Scientist: The target is an HTH arsR-type domain-containing protein, with the sequence MNAMDVALICKALGDANRLEIVQMLSDGEKCGCKLLERFEITQPTLSHHMKILVGCGLVNDRKEGKWHHYSLNCETLMNYKHFIESLTCLGCGDGDCCK

The starting minibinder is GEVITFKSFDELNDFFEDNIDYEEMEGLSANEGEILFLEQLVKLYKDRDLSEIRFYDEDDPSYRITKENAEKRIAELKAQ

Computed backbone of the complex, before any changes:
């Protein structure tokens, strides 16, 4: 995963609503209807958020009839976390920052 | 006013992607973002002389977005 891919994911996660959506998907696939119930927003607003999350690769979209079902892409999430975890500051090599 | 009917969520959502400025909503709470969405929608209704946008759904035929219910929703959100 390169810095361009990571930057796109960071932009997608730079919204509290999308962060909360990702948290909701952490325990399994959910339909758009379930997400709408939590947020009290219109379907077009939800669709916009999901387009961003799908477009960065964090979320898989499965269309079944008129409904979309969303799930986390675990490989993308793990690769993103590895990239972020690799970021260090001076003196943090042994896990004890700010010596 | 005119009534626009869409046969799928995808068509409805494409219409709103073309007509709503979602960038202004970035970083806002869900409440604040929804207020901005609905305010843009009310303006769109006025600018295009619309009275209603409908999604046709044989399983849920009551799904509709009217100018009246958008204005009511804005007032509810601002009172929170």
């Amino acid at each position: 995963m390169n810095a361009m891919d990571v930057a796109l994911i960071c932009k997608a996660l730079g919204d509290a609503n999308r962060l909360e959506i990702v948290q909701m998907l952490s325990d399994g696939e959910k339909c758009g209807c379930k997400l709408l119930e939590r947020f009290e927003i219109t379907q077009p607003t939800l669709s916009h958020h999901m387009k961003i999350l799908v477009g960065c690769g964090l979320v898989n979209d499965r269309k079944e009839g008129k409904w979309h079902h969303y799930s986390l892409n675990c490989e993308t999430l793990m690769n993103y976390k590895h990239f972020i975890e690799s970021l260090t500051c001076l003196g943090c090599g042994d896990g004890d920052c700010c010596k | 006013g005119e009534v626009i009917t869409f046969k799928s969520f995808d068509e409805l959502n494409d219409f709103f992607e073309d007509n709503i400025d979602y960038e202004e909503m970035e970083g806002l709470s869900a409440n604040e973002g929804e207020i901005l969405f609905l305010e843009q929608l009310v303006k769109l209704y006025k600018d295009r002389d619309l009275s209603e946008i409908r999604f046709y759904d044989e399983d849920d035929p009551s799904y509709r977005i009217t100018k009246e219910n958008a204005e009511k929703r804005i007032a509810e959100l601002k009172a929170q």

Colleague: All structures and shifts in binding here are computed predictions, unconfirmed by measurement.

Scientist: True or false: the binder variant p.Glu26Gln + p.Phe37Leu is predicted to bind about as well as the starting design, our reference.

Colleague: False; it is predicted to bind far worse. In the reference, the binder's loop residue Glu26 forms a salt bridge with target Arg18, and its Phe37, in helix 2, rests against target Thr42 and Pro44. Losing the charge or the ring could matter, but the variant cannot be placed reliably on the target.

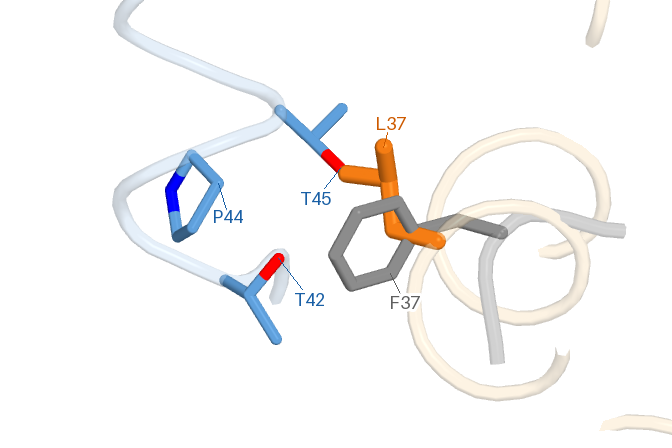
The binder's p.Phe37Leu, overlaid on the reference pose, with the old side chain gray, the new one orange, and target Thr42, Pro44 and Thr45 blue. Each close-up shows one of several predicted models, with close polar atoms joined by dashes; the text goes by what most predictions agree on, which may be fewer bonds.

Scientist: What is the predicted effect of p.Tyr22Ala + p.Asp57Asn on binding?

Colleague: Negative. Both sit in binder loops, where Tyr22 lies against target His48 and Asp57 pairs with target Lys66. Alanine removes the ring and asparagine the charge, so either contact may suffer, though the new arrangement is uncertain.

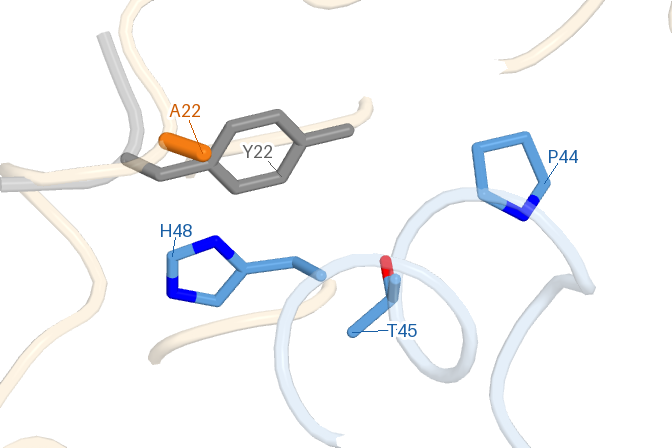
The binder's p.Tyr22Ala beside target Pro44, Thr45 and His48.

Scientist: Is p.Leu28Tyr + p.Ala30Asn expected to keep, gain or lose binding?

Colleague: Likely to lose it. Binder positions 28, in a loop, and 30, in helix 2, keep their backbone hydrogen bonds to target Asn17. The new asparagine adds a hydrogen bond to that residue and packs against it and target Phe39. These added contacts don't explain the loss.

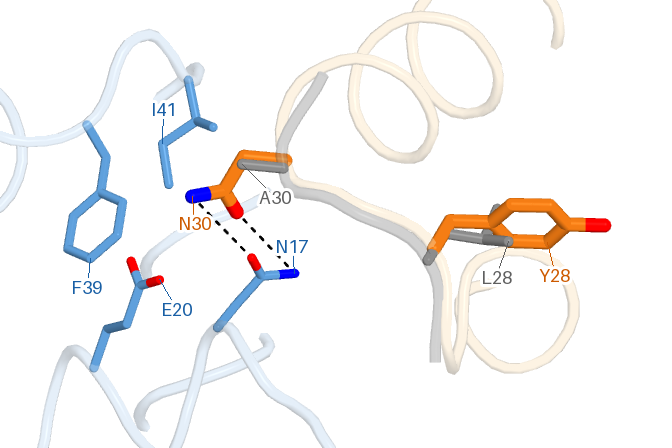
The binder's p.Leu28Tyr + p.Ala30Asn with target Asn17, Glu20, Phe39 and Ile41.

Scientist: Evaluate the effect of p.Met25Tyr + p.Glu34Met on affinity.

Colleague: Predicted affinity falls sharply. The binder's loop residue Met25 only grazes the target, whereas its Glu34, in helix 2, hydrogen-bonds to target Thr42 and Thr45, including the Thr42 backbone. Methionine cannot reproduce that polar network, which is the likelier cause, but the changes come together and yield no dependable structure of the complex.

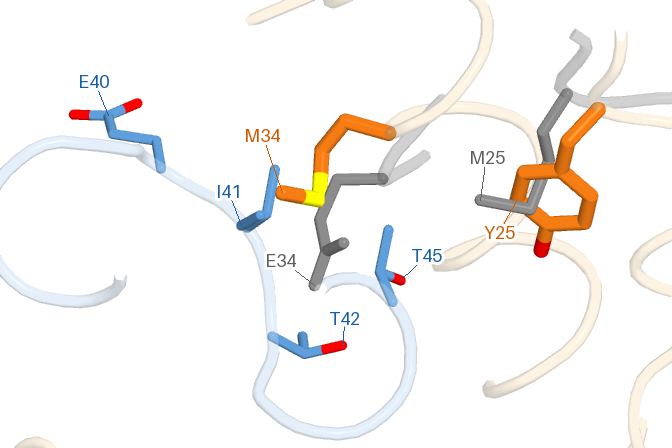
The binder's p.Met25Tyr + p.Glu34Met with target Glu40, Ile41, Thr42 and Thr45.

Scientist: Tighter or looser binding after p.Glu17Leu + p.Phe37Tyr?

Colleague: Much looser, as modelled. Binder Glu17, in helix 1, hydrogen-bonds to target His48, which a leucine side chain cannot do. Tyrosine adds a hydroxyl to the ring that meets target Thr42 and Pro44, and might crowd them. With the variant's placement unresolved, both explanations remain guesses.

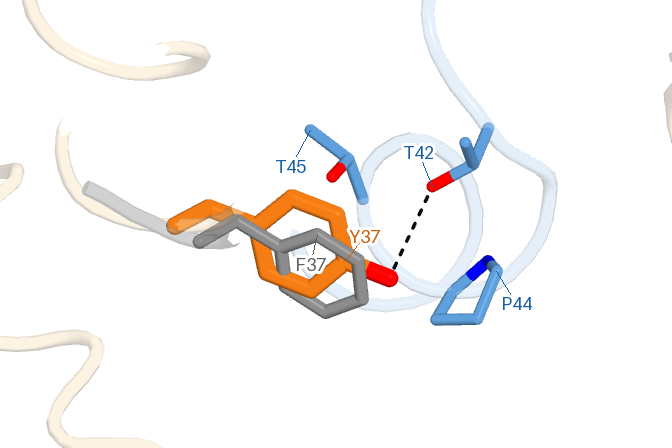
The binder's p.Phe37Tyr near target Thr42, Pro44 and Thr45.

Scientist: Suppose I claim that p.Phe9Arg + p.Phe16Tyr + p.Ala30Lys and the reference have about equal predicted binding. True or false?

Colleague: False; the variant is predicted to bind better and becomes the reference. In binder helix 1, Phe9 lies against target Gln43, Lys66 and Trp67, while arginine instead hydrogen-bonds to target His68 and the Lys66 backbone. Binder Tyr16 keeps a ring on target Pro44. Binder Lys30 trades the backbone bond to target Asn17 for packing on target Phe39 and Ile41, which suits lysine's long hydrocarbon stem. No single change can take the credit.

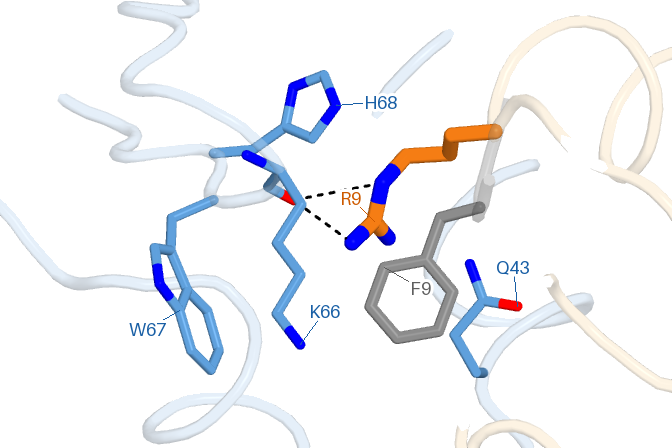
The binder's p.Phe9Arg among target Gln43, Lys66, Trp67 and His68.

Scientist: What does p.Asn13Asp + p.Tyr16Gln do to computed binding?

Colleague: Weakens it. Binder position 13, in helix 1, hydrogen-bonds to target Ser47 with either side chain. Binder Gln16 still touches target Pro44 and adds a bond to its backbone, while binder Glu17 loses its bond to target His48. An aromatic ring may simply be the better partner for proline.

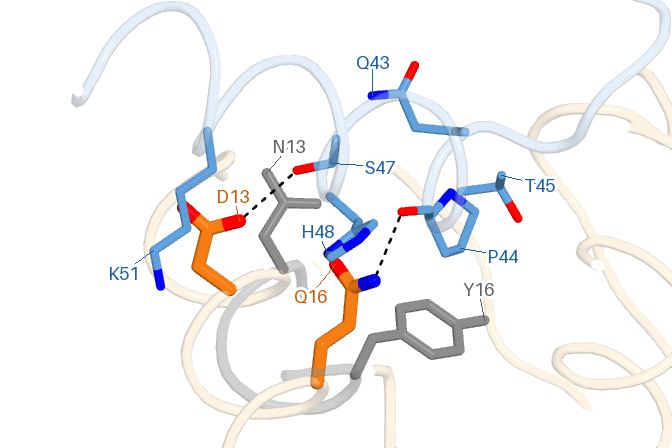
The binder's p.Asn13Asp + p.Tyr16Gln facing target Gln43, Pro44, Ser47 and His48.

Scientist: Should we expect p.Arg73Met to keep, gain or lose binding?

Colleague: A gain is expected, and this becomes the reference. Binder Arg73, in helix 3, hardly reaches target Glu40, and methionine only brushes target Thr42. Elsewhere, binder Asp10 gains a salt bridge to target Lys63, and binder Asn13 and Glu34 gain packing, although binder Arg9 loses its hydrogen bonds. The benefit therefore seems indirect.

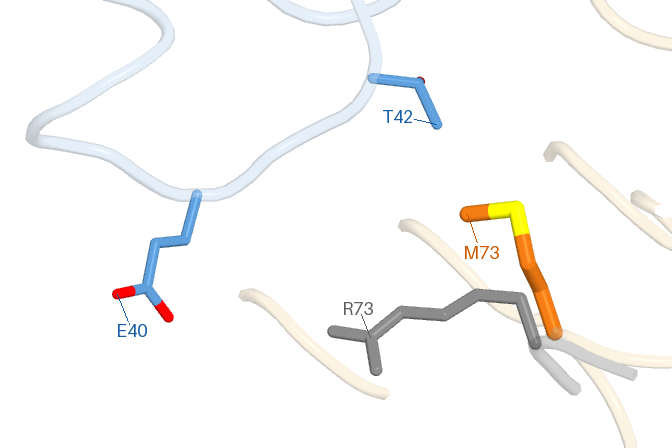
The binder's p.Arg73Met with target Glu40 and Thr42.

Scientist: How do you evaluate p.Lys30Leu for affinity?

Colleague: Modelled affinity decreases. Binder Lys30 packs against target Ile41 and hydrogen-bonds to the backbone of target Phe39. Leucine touches target Asn17, Phe39 and Ile41 but loses that bond, and binder Asn13 and Glu17 lose packing too. This spot may prefer a long side chain with a polar tip.

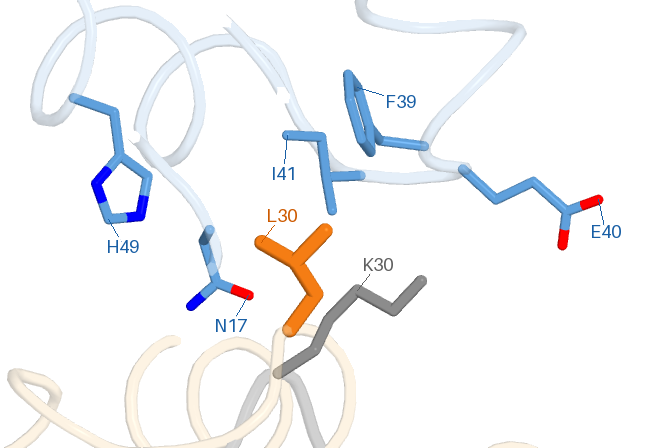
The binder's p.Lys30Leu beside target Asn17, Phe39 and Ile41.

Scientist: Tighter or looser with p.Asp10Leu + p.Glu26Asp + p.Glu34Lys?

Colleague: Far looser, by prediction. No trustworthy complex emerges, so I can only reason from the old contacts. Leucine removes the helix 1 charge paired with target Lys63, aspartate shortens the reach toward target Arg18, and lysine replaces the hydrogen-bond acceptor facing target Thr42 and Thr45 with a donor.

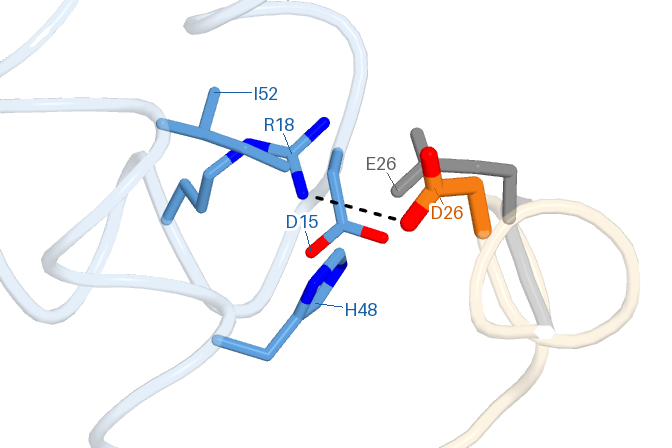
The binder's p.Glu26Asp with target Asp15, Arg18, His48 and Ile52.

Scientist: True or false: p.Tyr22Asn + p.Glu58Arg leaves predicted binding about equal to the reference.

Colleague: False; predicted binding is worse. Binder Asn22 still meets target His48, though without a ring. The binder's loop residue Glu58 forms a salt bridge with target Lys66, whereas arginine finds no lasting contact, plausibly because like charges repel. Binder Glu17 also lets go of target His48.

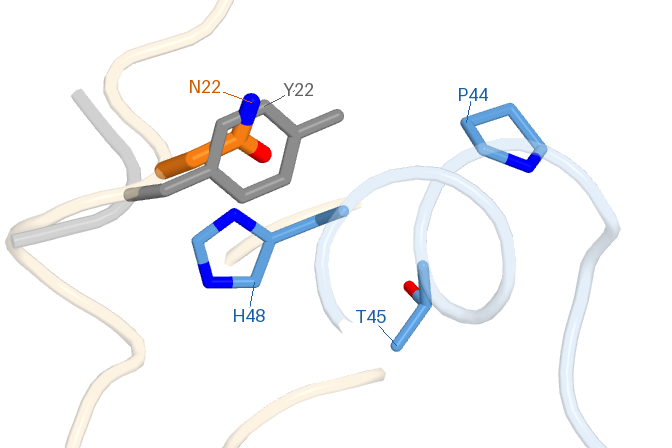
The binder's p.Tyr22Asn near target Pro44, Thr45 and His48.

Scientist: Briefly, what is the modelled effect of p.Leu28Phe + p.Glu34Ile on binding?

Colleague: Strongly negative. Binder Leu28 has only a marginal contact with target Asn17 in this reference, so suspicion falls on binder Glu34. Isoleucine could pack, but its side chain cannot hydrogen-bond to target Thr42 and Thr45. How this variant would sit is unclear.

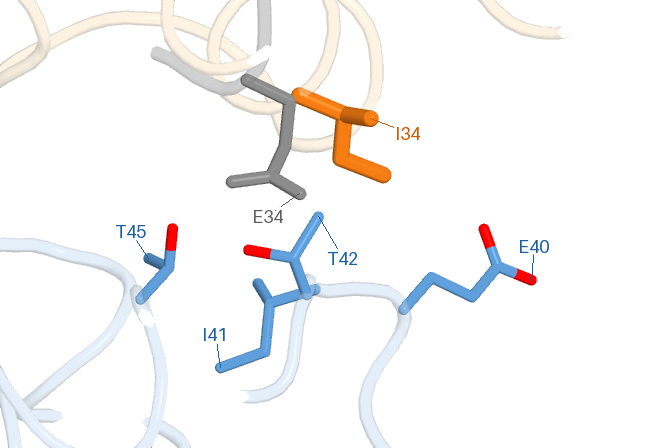
The binder's p.Glu34Ile beside target Glu40, Ile41, Thr42 and Thr45.

Scientist: Is p.Arg9Leu + p.Asn13Asp predicted to keep, gain or lose binding?

Colleague: Likely to gain, and both changes enter the reference. Binder Arg9 sits close to the like-charged target Lys66, while leucine packs against target His68, perhaps relieving repulsion. Binder Asp13 keeps the hydrogen bonds to target Gln43 and Ser47. New contacts also appear, from binder Phe55 and Glu58 to target Trp67, and between the backbones of binder Ser62 and target Gln43. Neither change is isolated, but the earlier loss with aspartate now looks more attributable to p.Tyr16Gln.

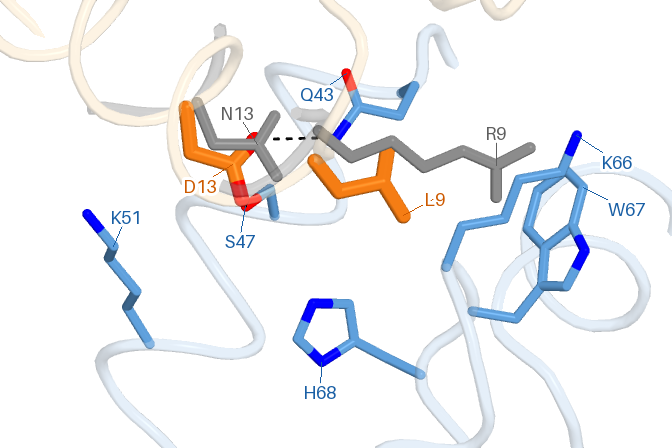
The binder's p.Arg9Leu + p.Asn13Asp with target Gln43, Ser47, Lys66, Trp67 and His68.

Scientist: Assess what p.Tyr16Phe + p.Glu26Gly does to affinity.

Colleague: Computed affinity drops steeply. The variant has no reliable bound arrangement, but phenylalanine retains the ring for target Pro44, as in the starting design. Glycine removes the side chain that bonds to target Arg18 and His48, making it the stronger suspect.

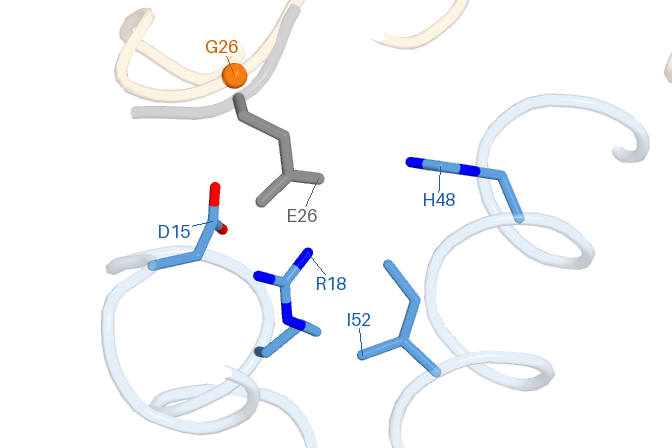
The binder's p.Glu26Gly near target Asp15, Arg18, His48 and Ile52.

Scientist: And p.Glu26Gly alone: tighter or looser?

Colleague: Much looser in the prediction, so this change is enough by itself. Glycine makes no stable target contact, and the neighbouring binder Gly27 loses its backbone bond to target Asp15. Glutamate's bonds apparently outweigh its closeness to that negative aspartate, and glycine may also make the loop too flexible.

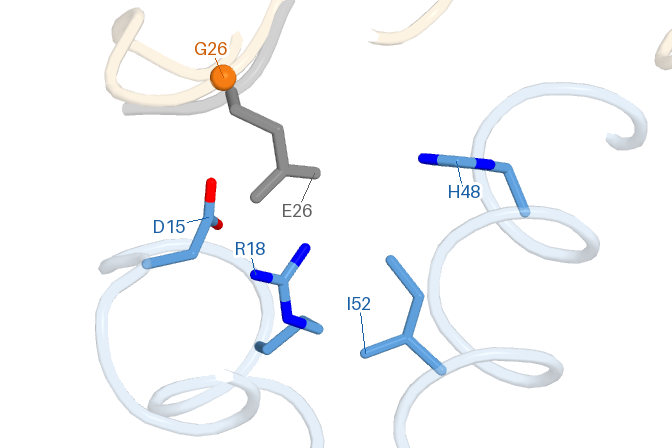
The binder's p.Glu26Gly alone, with target Asp15, Arg18, His48 and Ile52.

Scientist: True or false: p.Leu9Arg + p.Glu17Asp and the reference are expected to bind about equally.

Colleague: False; the variant is expected to bind better and becomes the reference. Binder Glu17 only skims target His48 and Lys51, while the shorter aspartate forms a salt bridge with that lysine. Binder Arg9 keeps the packing on target His68 and adds a hydrogen bond to target Tyr70, though binder Phe55 and Glu58 leave target Trp67. Since gains accompany both removing and restoring this arginine, its value may depend on context, or its partner changes may be responsible.

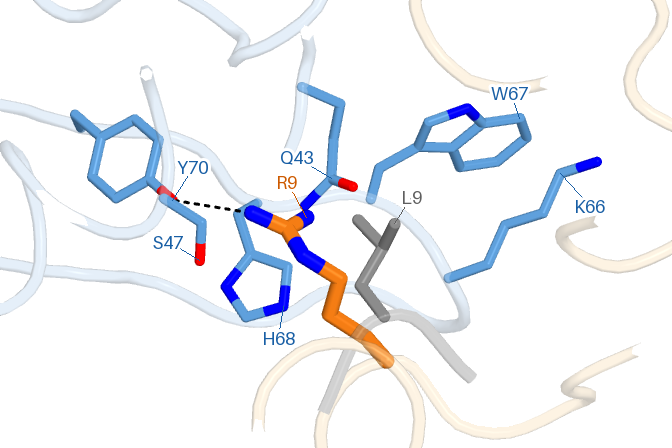
The binder's p.Leu9Arg among target Lys66, Trp67, His68 and Tyr70.

Scientist: Which design is best overall?

Colleague: The one carrying p.Phe9Arg + p.Asn13Asp + p.Phe16Tyr + p.Glu17Asp + p.Ala30Lys + p.Arg73Met. It is predicted to bind far better than the start, with a confidently modelled interface. Its sequence is GEVITFKSRDELDDFYDDNIDYEEMEGLSKNEGEILFLEQLVKLYKDRDLSEIRFYDEDDPSYRITKENAEKMIAELKAQ

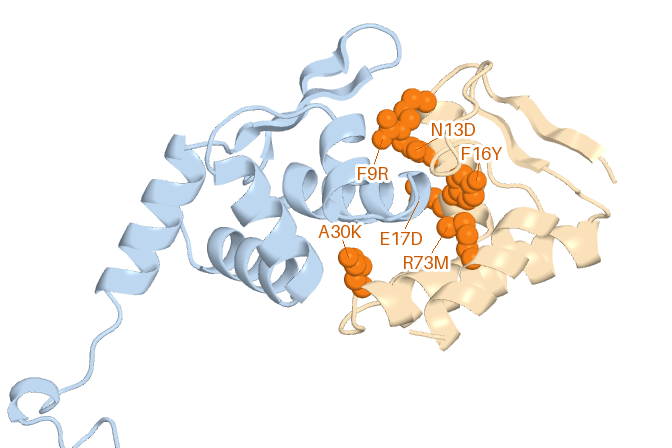
The whole final complex, with the target pale blue, the binder pale orange, and side chains that differ from the start as orange spheres.

Scientist: So what does this target want from a binder?

Colleague: The predictions favor glutamate at binder position 26, reaching target Arg18 and His48, and at binder position 34, bonding to target Thr42 and Thr45. Every variant replacing either fares far worse, though only position 26 is tested alone.

They also favor aromatic rings at binder positions 16 and 37 against target Pro44, and at 22 against target His48, judging from combined changes. Binder position 30 suits lysine, which both packs and hydrogen-bonds around target Phe39, and at 73 methionine is preferred to arginine. The best design places binder Asp13 by target Gln43 and Ser47, and binder Asp17 and Glu58 opposite target Lys51 and Lys66. Binder position 9 accommodates arginine or leucine.

The predictions argue against neutralizing or reversing the acidic contacts, stripping the rings, or assuming that extra contacts alone make a better design.